# A nanobody against a calponin-homology domain

The target was a calponin-homology (CH) domain-containing protein from Deuterostomia.

Target sequence: MNVRAPDERDRVQKKTFTKWVNKHLMKVRKHINDLYEDLRDGHNLISLLEVLSGIKLPREKGRMRFHRLQNVQIALDFLKQRQVKLVNIRNDDITDGNPKLTLGLIWTIILHFQLVKEIRSMS

Starting nanobody sequence: QVQLVETGGGSVQAGDSLTLSCAASERSVSTAPMGWYRQVPGKEREPVAALYPLIGDTNYADSVEGRFTISRDNAKNTMYLRMSSLKPEDTAVYYCAAVVMDAGGDTTDYWGQGTQVTVSS

Here is the predicted structure of the unmutated complex.
Amino acid sequence: MNVRAPDERDRVQKKTFTKWVNKHLMKVRKHINDLYEDLRDGHNLISLLEVLSGIKLPREKGRMRFHRLQNVQIALDFLKQRQVKLVNIRNDDITDGNPKLTLGLIWTIILHFQLVKEIRSMS
Amino acid sequence: QVQLVETGGGSVQAGDSLTLSCAASERSVSTAPMGWYRQVPGKEREPVAALYPLIGDTNYADSVEGRFTISRDNAKNTMYLRMSSLKPEDTAVYYCAAVVMDAGGDTTDYWGQGTQVTVSS
């Protein structure tokens, strides 16, 4: 049996990343309570990317697993278009609520959008 | 406060290899994503490579994919960029960067001072 609970660092990161996500989502009147559960359907991920980029993205309104996978894929494809190609994260990793890969995806978004914004303000 | 220090820049000829190092002063960046960026005078700083330690993934700009390799030595708290098959268009100042998040969910960007890479034809 492989029982691996998040360590203390992962727990602290989950909490702080949840705060970061909510600071952006509040701009569009959205809120998440659990980072690993509330990103699974892709809607909050899409909304986050819309807030960070200023670009509207399509999304599926259906509630089936196929629709959730498509919404997560929309978010991943958006990042790929911006030269953020992640081969170790698949849409089903996020839809299934994988803690490590969900946290890693949020870190990826933070790095890309935080540093891209900083570069443009310097020019 | 995190300090990032790049070393390893220099002048080389086309086809040569060069390895850049980015030493970090704090272990707080050991799981943080880090990246290499470069800037040619008169142009915007552009991403070159990124490393995401938590997921074990790397990402490269199309212009360097297959030629550059990003890696990290956690024991030394140092990130590397191995550049092979260098071209004159790789000439730039290279910067390492990291994003650190505090307990309140606020981010702080840290940049190194930059190291010059010059590739002659």
């Amino acid at each position: 049996m492989n029982v691996r609970a998040p360590d203390e660092r992962d727990r602290v990161q989950k909490k702080t990343f949840t705060k970061w996500v909510n600071k952006h989502l509040m701009k569009v009147r959205k809120h998440i309570n659990d980072l690993y559960e509330d990103l699974r359907d892709g809607h909050n991920l899409i909304s986050l990317l819309e807030v960070l980029s200023g670009i509207k993205l399509p999304r599926e309104k259906g509630r089936m697993r196929f629709h959730r996978l498509q919404n997560v894929q929309i978010a991943l494809d958006f990042l790929k278009q911006r030269q953020v190609k992640l081969v170790n994260i698949r849409n089903d990793d996020i839809t299934d609520g994988n803690p490590k890969l969900t946290l890693g995806l949020i870190w990826t978004i933070i790095l890309h959008f935080q540093l891209v914004k900083e570069i443009r303000s310097m020019s | 406060q995190v300090q990032l220090v790049e070393t390893g820049g220099g002048s080389v000829q086309a086809g040569d290899s060069l390895t850049l190092s980015c030493a970090a002063s704090e272990r707080s960046v050991s799981t943080a994503p880090m990246g290499w960026y470069r800037q040619v005078p008169g142009k915007e700083r552009e991403p070159v490579a990124a490393l995401y330690p938590l997921i074990g993934d790397t990402n490269y700009a199309d212009s360097v994919e297959g030629r550059f390799t990003i890696s990290r030595d956690n024991a030394k708290n140092t990130m590397y960029l191995r550049m092979s098959s260098l071209k004159p268009e790789d000439t730039a100042v290279y910067y390492c960067a990291a994003v650190v998040m505090d307990a309140g969910g606020d981010t702080t960007d840290y940049w190194g001072q930059g190291t010059q890479v010059t590739v002659s034809s």

All structures and binding effects described here were computed, and none was measured.

## The CDR3 tip and the CDR2 surface

In the first round, the predicted outcome for the binder substitutions G104->S and G105->L was a large loss relative to the starting design. The backbone of binder G104 had formed a hydrogen bond with target K23, while binder G105 had grazed target T16, K19, W20 and K23. The variant could not be placed reliably, perhaps because this loop needed the flexibility or small size of glycine. The starting design remained the template, meaning the best design so far and the basis for the next round.

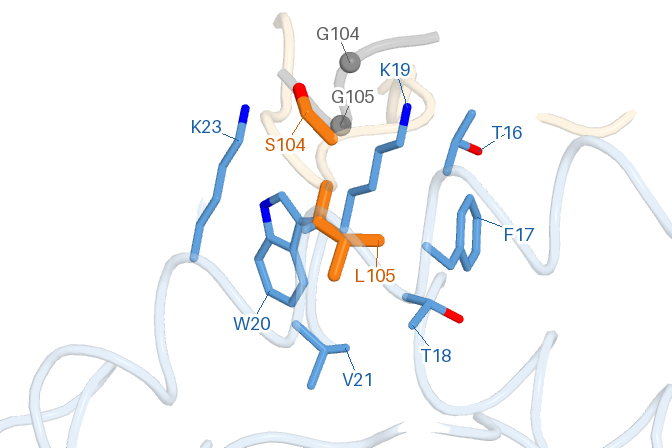
G104->S and G105->L laid onto the template's pose near target K19, W20 and K23, with old side chains gray, new ones orange and target residues blue. Dashes in these pictures mark polar contacts in a single prediction; a bond that most other predictions lack is treated as absent in the text.

Versus the template, Y52->G with N59->T was predicted to bind better. The tyrosine had rested against target L86, T108 and L111, whereas glycine only brushed target W107. At binder position 59, hydrogen bonds to the backbone of target Q83 and K85 gave way to packing against K85 and V87.

Some neighboring contacts disappeared, but binder L51 gained a backbone hydrogen bond to target W107, and binder P53 settled against target G104. Removing the bulky ring may have let CDR2 seat differently, although neither substitution was tested alone. Both entered the template.

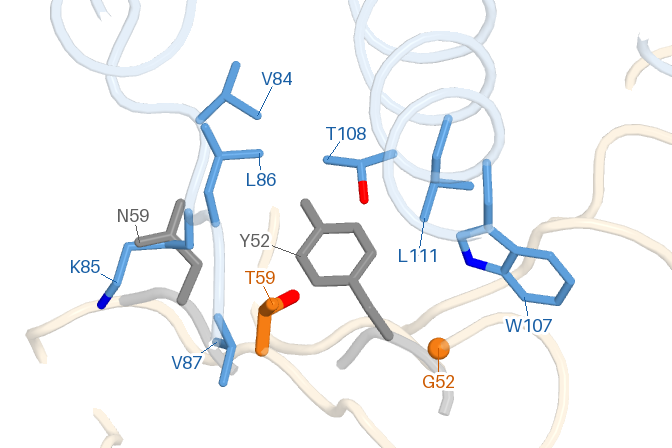
Y52->G and N59->T beside target K85, V87, W107 and L111.

The next round examined S30->D with G52->V, and the prediction was reduced binding. At binder position 30, a backbone hydrogen bond to target R9 was replaced by a salt bridge, and the valine packed against target W107. However, the newly acquired contacts of binder L51 and P53 vanished, as did a backbone hydrogen bond from binder T31 to target Q13. The branched valine may have propped the loop away from the surface. Neither substitution was kept.

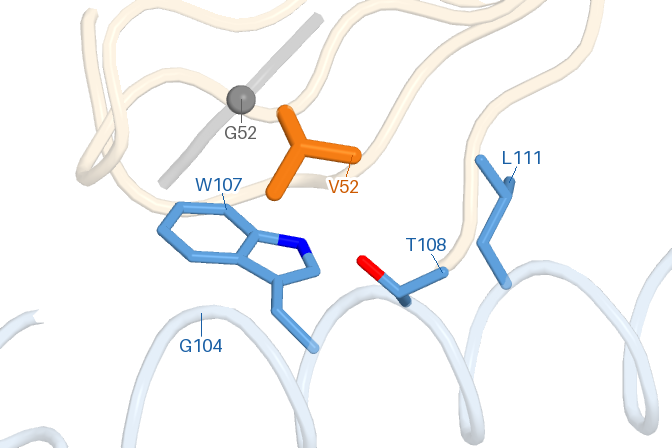
G52->V among target G104, W107, T108 and L111.

## CDR1 and the approach to target W107

Carrying T31->D, the binder was predicted to bind better than the template. Aspartate preserved the threonine's packing against target R9 and its backbone hydrogen bond to target Q13, and added a salt bridge with target R4. A negative charge appeared to suit this arginine-bearing patch, even though binder T107 lost contact with target W20. The substitution was carried forward.

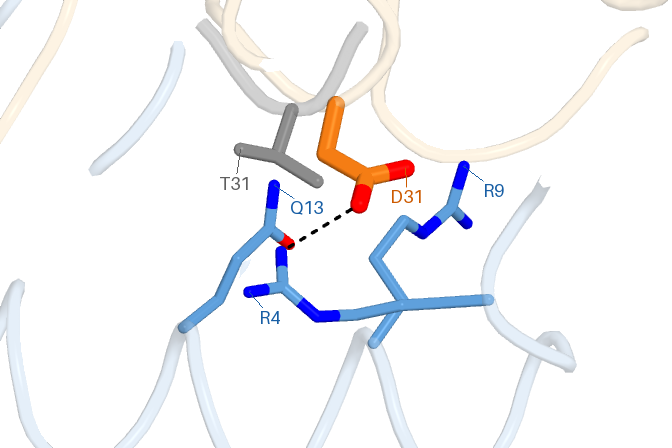
T31->D with target R4, R9 and Q13.

The modelled grip of the variant combining G52->M, P53->Y and G105->M was far looser than the template's. Binder P53 had lain against target G104 and W107, its backbone hydrogen-bonded to target R9, while both glycines had made only glancing contact. No dependable pose emerged. Crowding was plausible with three residues enlarged at once, but could not be traced to any one of them, and all were dropped.

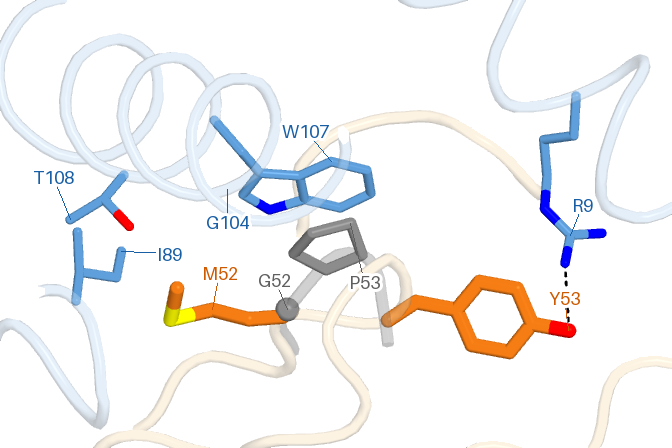
G52->M and P53->Y near target R9, G104, W107 and T108.

Computed binding after A32->E and V99->A was far worse than that of the template. Binder A32 had sat at the edge of target W107, and binder V99 had nestled against target I110, Q114 and L115. The variant's position was uncertain. A charge beside the tryptophan, the loss of nonpolar bulk in CDR3, or both could have been responsible, and the template stood.

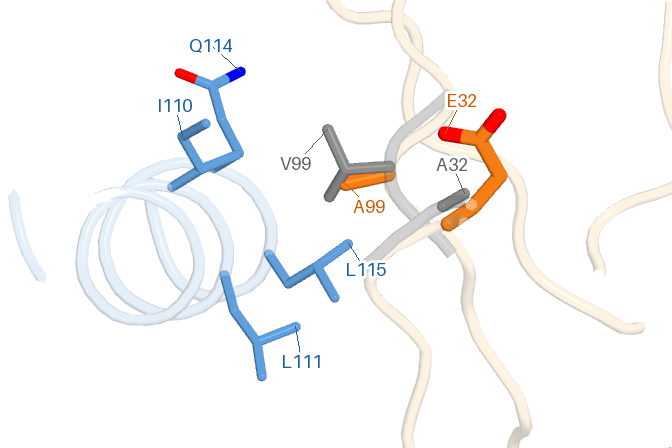
A32->E and V99->A, shown with target I110, L111, Q114 and L115.

For G52->K alone, the predicted outcome against the template was a large loss. Lysine reached further than glycine, packing against target W107 and hydrogen-bonding to target T108, and new contacts appeared elsewhere. Yet binder L51 again lost its hydrogen bond to target W107, and binder P53 its contact with target G104. As with valine, the seating of the loop seemed to matter more than what a side chain at position 52 could add. Glycine stayed.

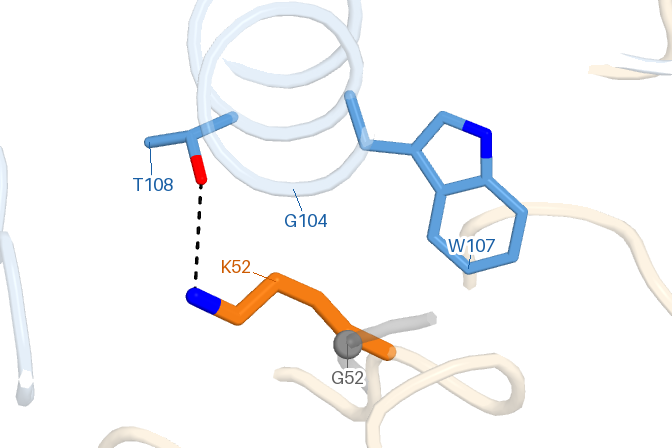
G52->K beside target G104, W107 and T108.

Versus the template, A32->V was predicted to bind far worse. Alanine and valine alike only skimmed target W107, so the contacts did not explain the result. Alanine was retained.

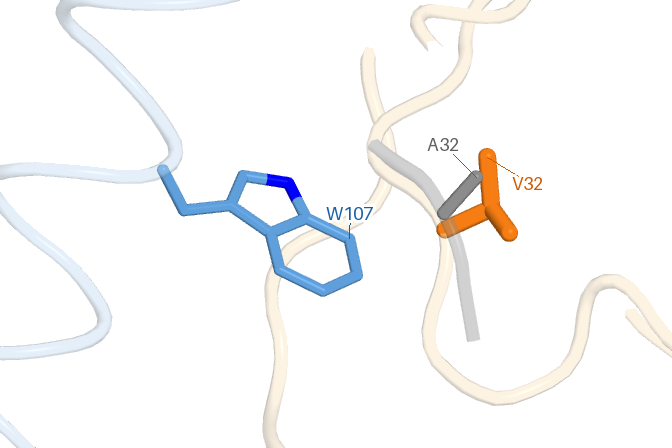
A32->V next to target W107.

## The target helix around Q114 and the interface margins

The following round paired V99->L with T107->A, and the prediction was sharply reduced binding, with no trustworthy pose. Leucine changed the shape of the side chain that had fitted against target I110, Q114 and L115, while alanine removed the hydroxyl of a residue that had hydrogen-bonded to target Q114. Either could have disturbed the fit along this helix, and both were discarded.

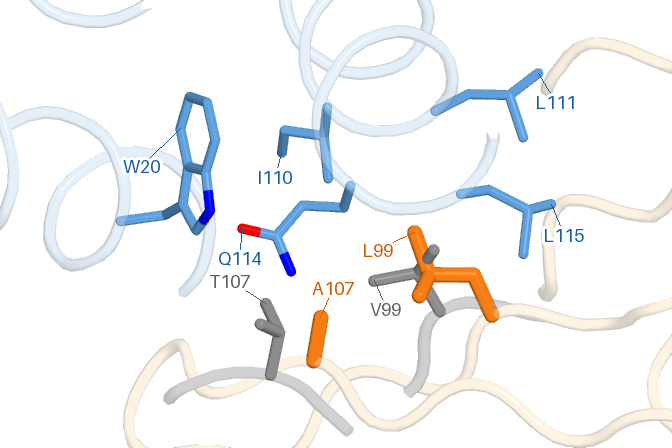
V99->L and T107->A near target W20, I110, Q114 and L115.

Carrying G52->V, P53->A and V99->R, the binder was expected to bind far worse than the template. Its new contacts could not be established. The substitutions altered two residues facing target W107 and brought a long, charged side chain to the largely nonpolar patch at target I110 and L115, so several causes were plausible. The template was unchanged.

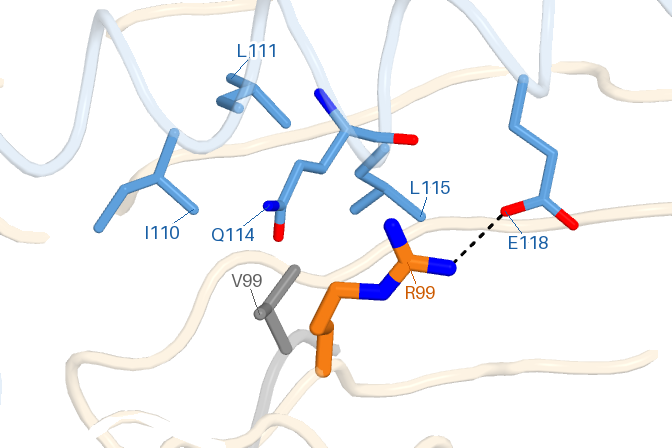
V99->R with target I110, L111, Q114, L115 and E118.

The predicted grip of the R27->L, D31->E and V99->I variant was much looser than the template's. Leucine gave up the arginine's contact with target N2. Glutamate kept the salt bridge to target R4 but lost the contacts with target R9 and Q13, suggesting that length mattered as well as charge. Isoleucine kept the valine's partners and added target L111, while elsewhere binder P53 lost its hydrogen bond to target R9. Blame could not be apportioned, and none of the three was kept.

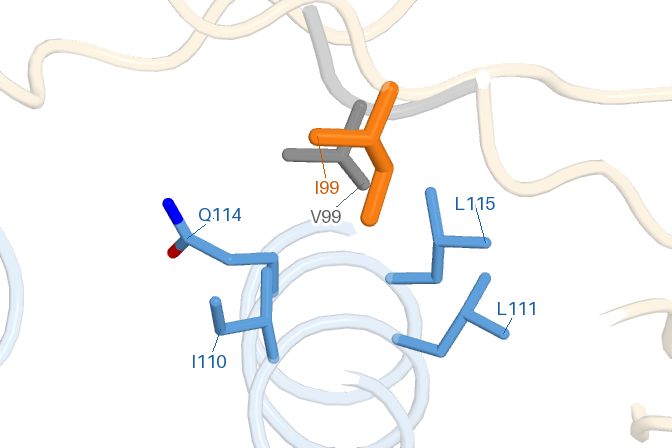
V99->I against target I110, L111, Q114 and L115.

Modelled binding after D31->T, T59->N and T107->S was worse than that of the template. The first two restored starting residues: threonine forfeited the salt bridge with target R4, and asparagine traded packing against target K85 and V87 for a hydrogen bond to the K85 backbone. Serine maintained the hydrogen bond to target Q114. The decline agreed with the earlier benefit of binder D31, without isolating it, and the variant was set aside.

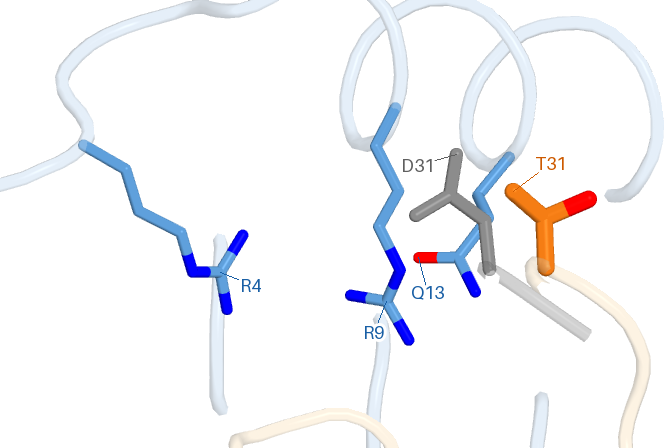
D31->T beside target R4, R9 and Q13.

For P33->S, T58->G and V99->M together, the computed outcome against the template was a large loss, and the complex had no reliable arrangement. Binder P33 had packed against target W107 and L111, near the patch covered by binder V99, while binder T58 had scarcely reached target V87. Serine and glycine may have loosened their loops, or methionine may have fitted the helix poorly. The template was retained.

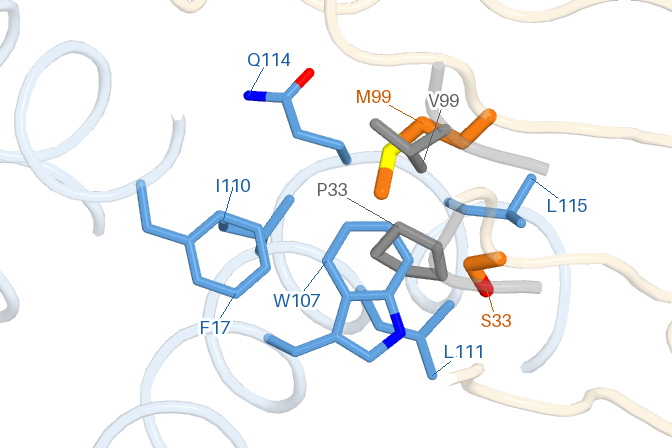
P33->S and V99->M near target F17, W107, L111 and L115.

## The surfaces around target W20 and W107

Versus the template, R27->Y with M101->H was predicted to bind far worse. Binder R27 had touched target N2, and binder M101 had lain among target T16, F17, W20 and I110. A rigid, polar histidine could be a poor replacement for flexible methionine in that mostly hydrophobic site, but with two substitutions and no credible pose this remained an inference. Neither was adopted.

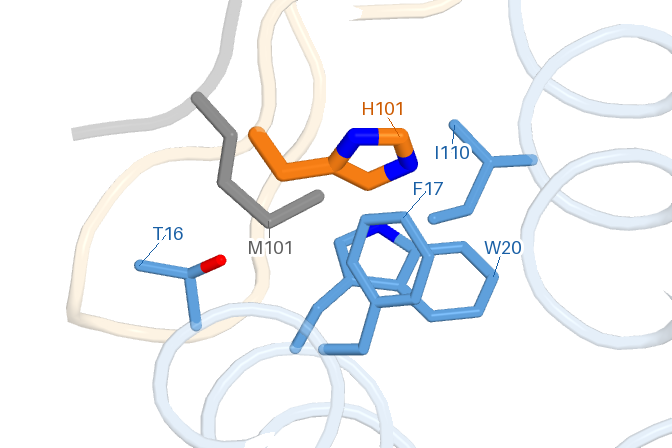
M101->H laid onto the template's pose among target T16, F17, W20 and I110.

Another round examined P53->T with A98->F, and the prediction was greatly reduced binding. Threonine replaced the proline that had rested on target G104 and W107, while phenylalanine put a large ring where alanine had just reached target L115. The variant could not be positioned with confidence, leaving altered loop shape and crowding as possible explanations. The template stayed as it was.

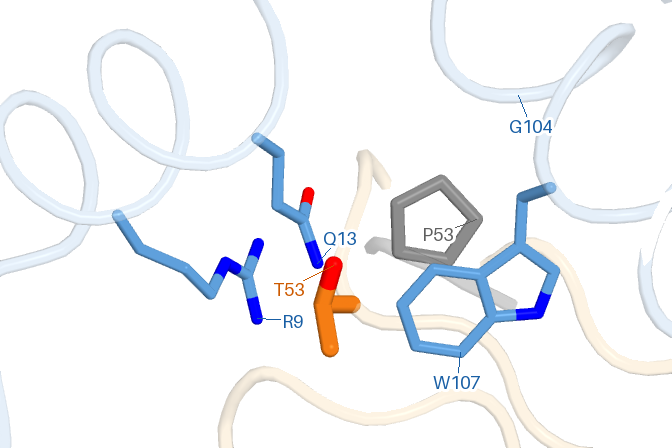
P53->T laid onto the template's pose near target R9, Q13, G104 and W107.

Carrying V29->I, P53->W and T107->S, the binder was predicted to bind better than the template. Binder position 29 made no persistent target contact before or after, and serine preserved the hydrogen bond to target Q114. Tryptophan gave up the proline's backbone hydrogen bond to target R9 and its contact with target G104, but spread across target R9, D10, Q13, L103 and W107.

Binder D31 also gained a salt bridge with target R9, and binder Y60 a backbone hydrogen bond to target K85, while binder P47 and T59 lost packing against target V116 and V87, respectively. The broad indole surface offered the most visible explanation, though its contribution was not isolated. All three substitutions were kept.

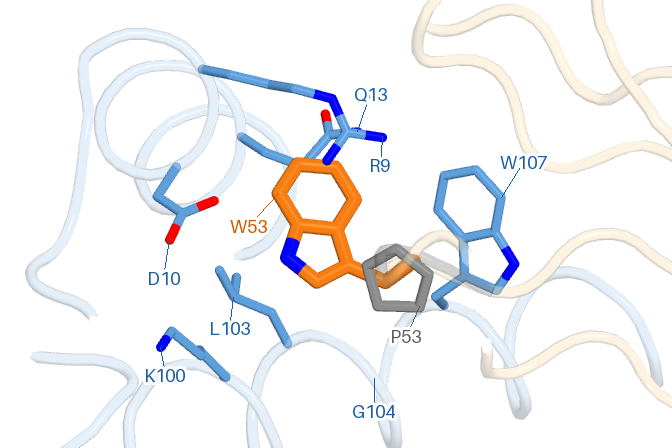
P53->W among target R9, D10, Q13, L103 and W107.

## The interface as a whole

That last variant was the best overall and was predicted to bind far better than the starting design. It carried V29->I, T31->D, Y52->G, P53->W, N59->T and T107->S.

Final sequence: QVQLVETGGGSVQAGDSLTLSCAASERSISDAPMGWYRQVPGKEREPVAALGWLIGDTTYADSVEGRFTISRDNAKNTMYLRMSSLKPEDTAVYYCAAVVMDAGGDSTDYWGQGTQVTVSS

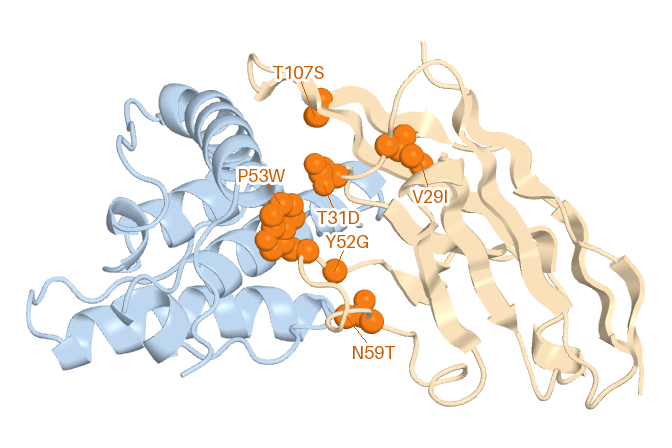
The whole final complex, with the target pale blue, the binder pale orange and side chains that differ from the start as orange spheres.

The predictions favored a binder that covered the target's helices with nonpolar side chains: P33 and W53 around target W107, V99 against target I110 and L115, and M101 beside target F17 and W20. Around these, the favored design placed a short acidic residue at 31 near target R4 and R9, threonine at 59 against target K85, and a small hydroxyl side chain at 107 for target Q114. Binder D62 and D106, never varied, formed salt bridges with target K85 and K23.

The predictions also favored glycine at binder position 52 and alanine at 32, where lysine and valine, respectively, were each enough to cause a large loss. They disfavored every variant that replaced binder P33, V99, M101 or the glycines at 104 and 105, although those substitutions always came with others. Added bulk was best avoided at binder position 52, even when it made new contacts, whereas the adjacent position 53 accommodated a broad tryptophan ring.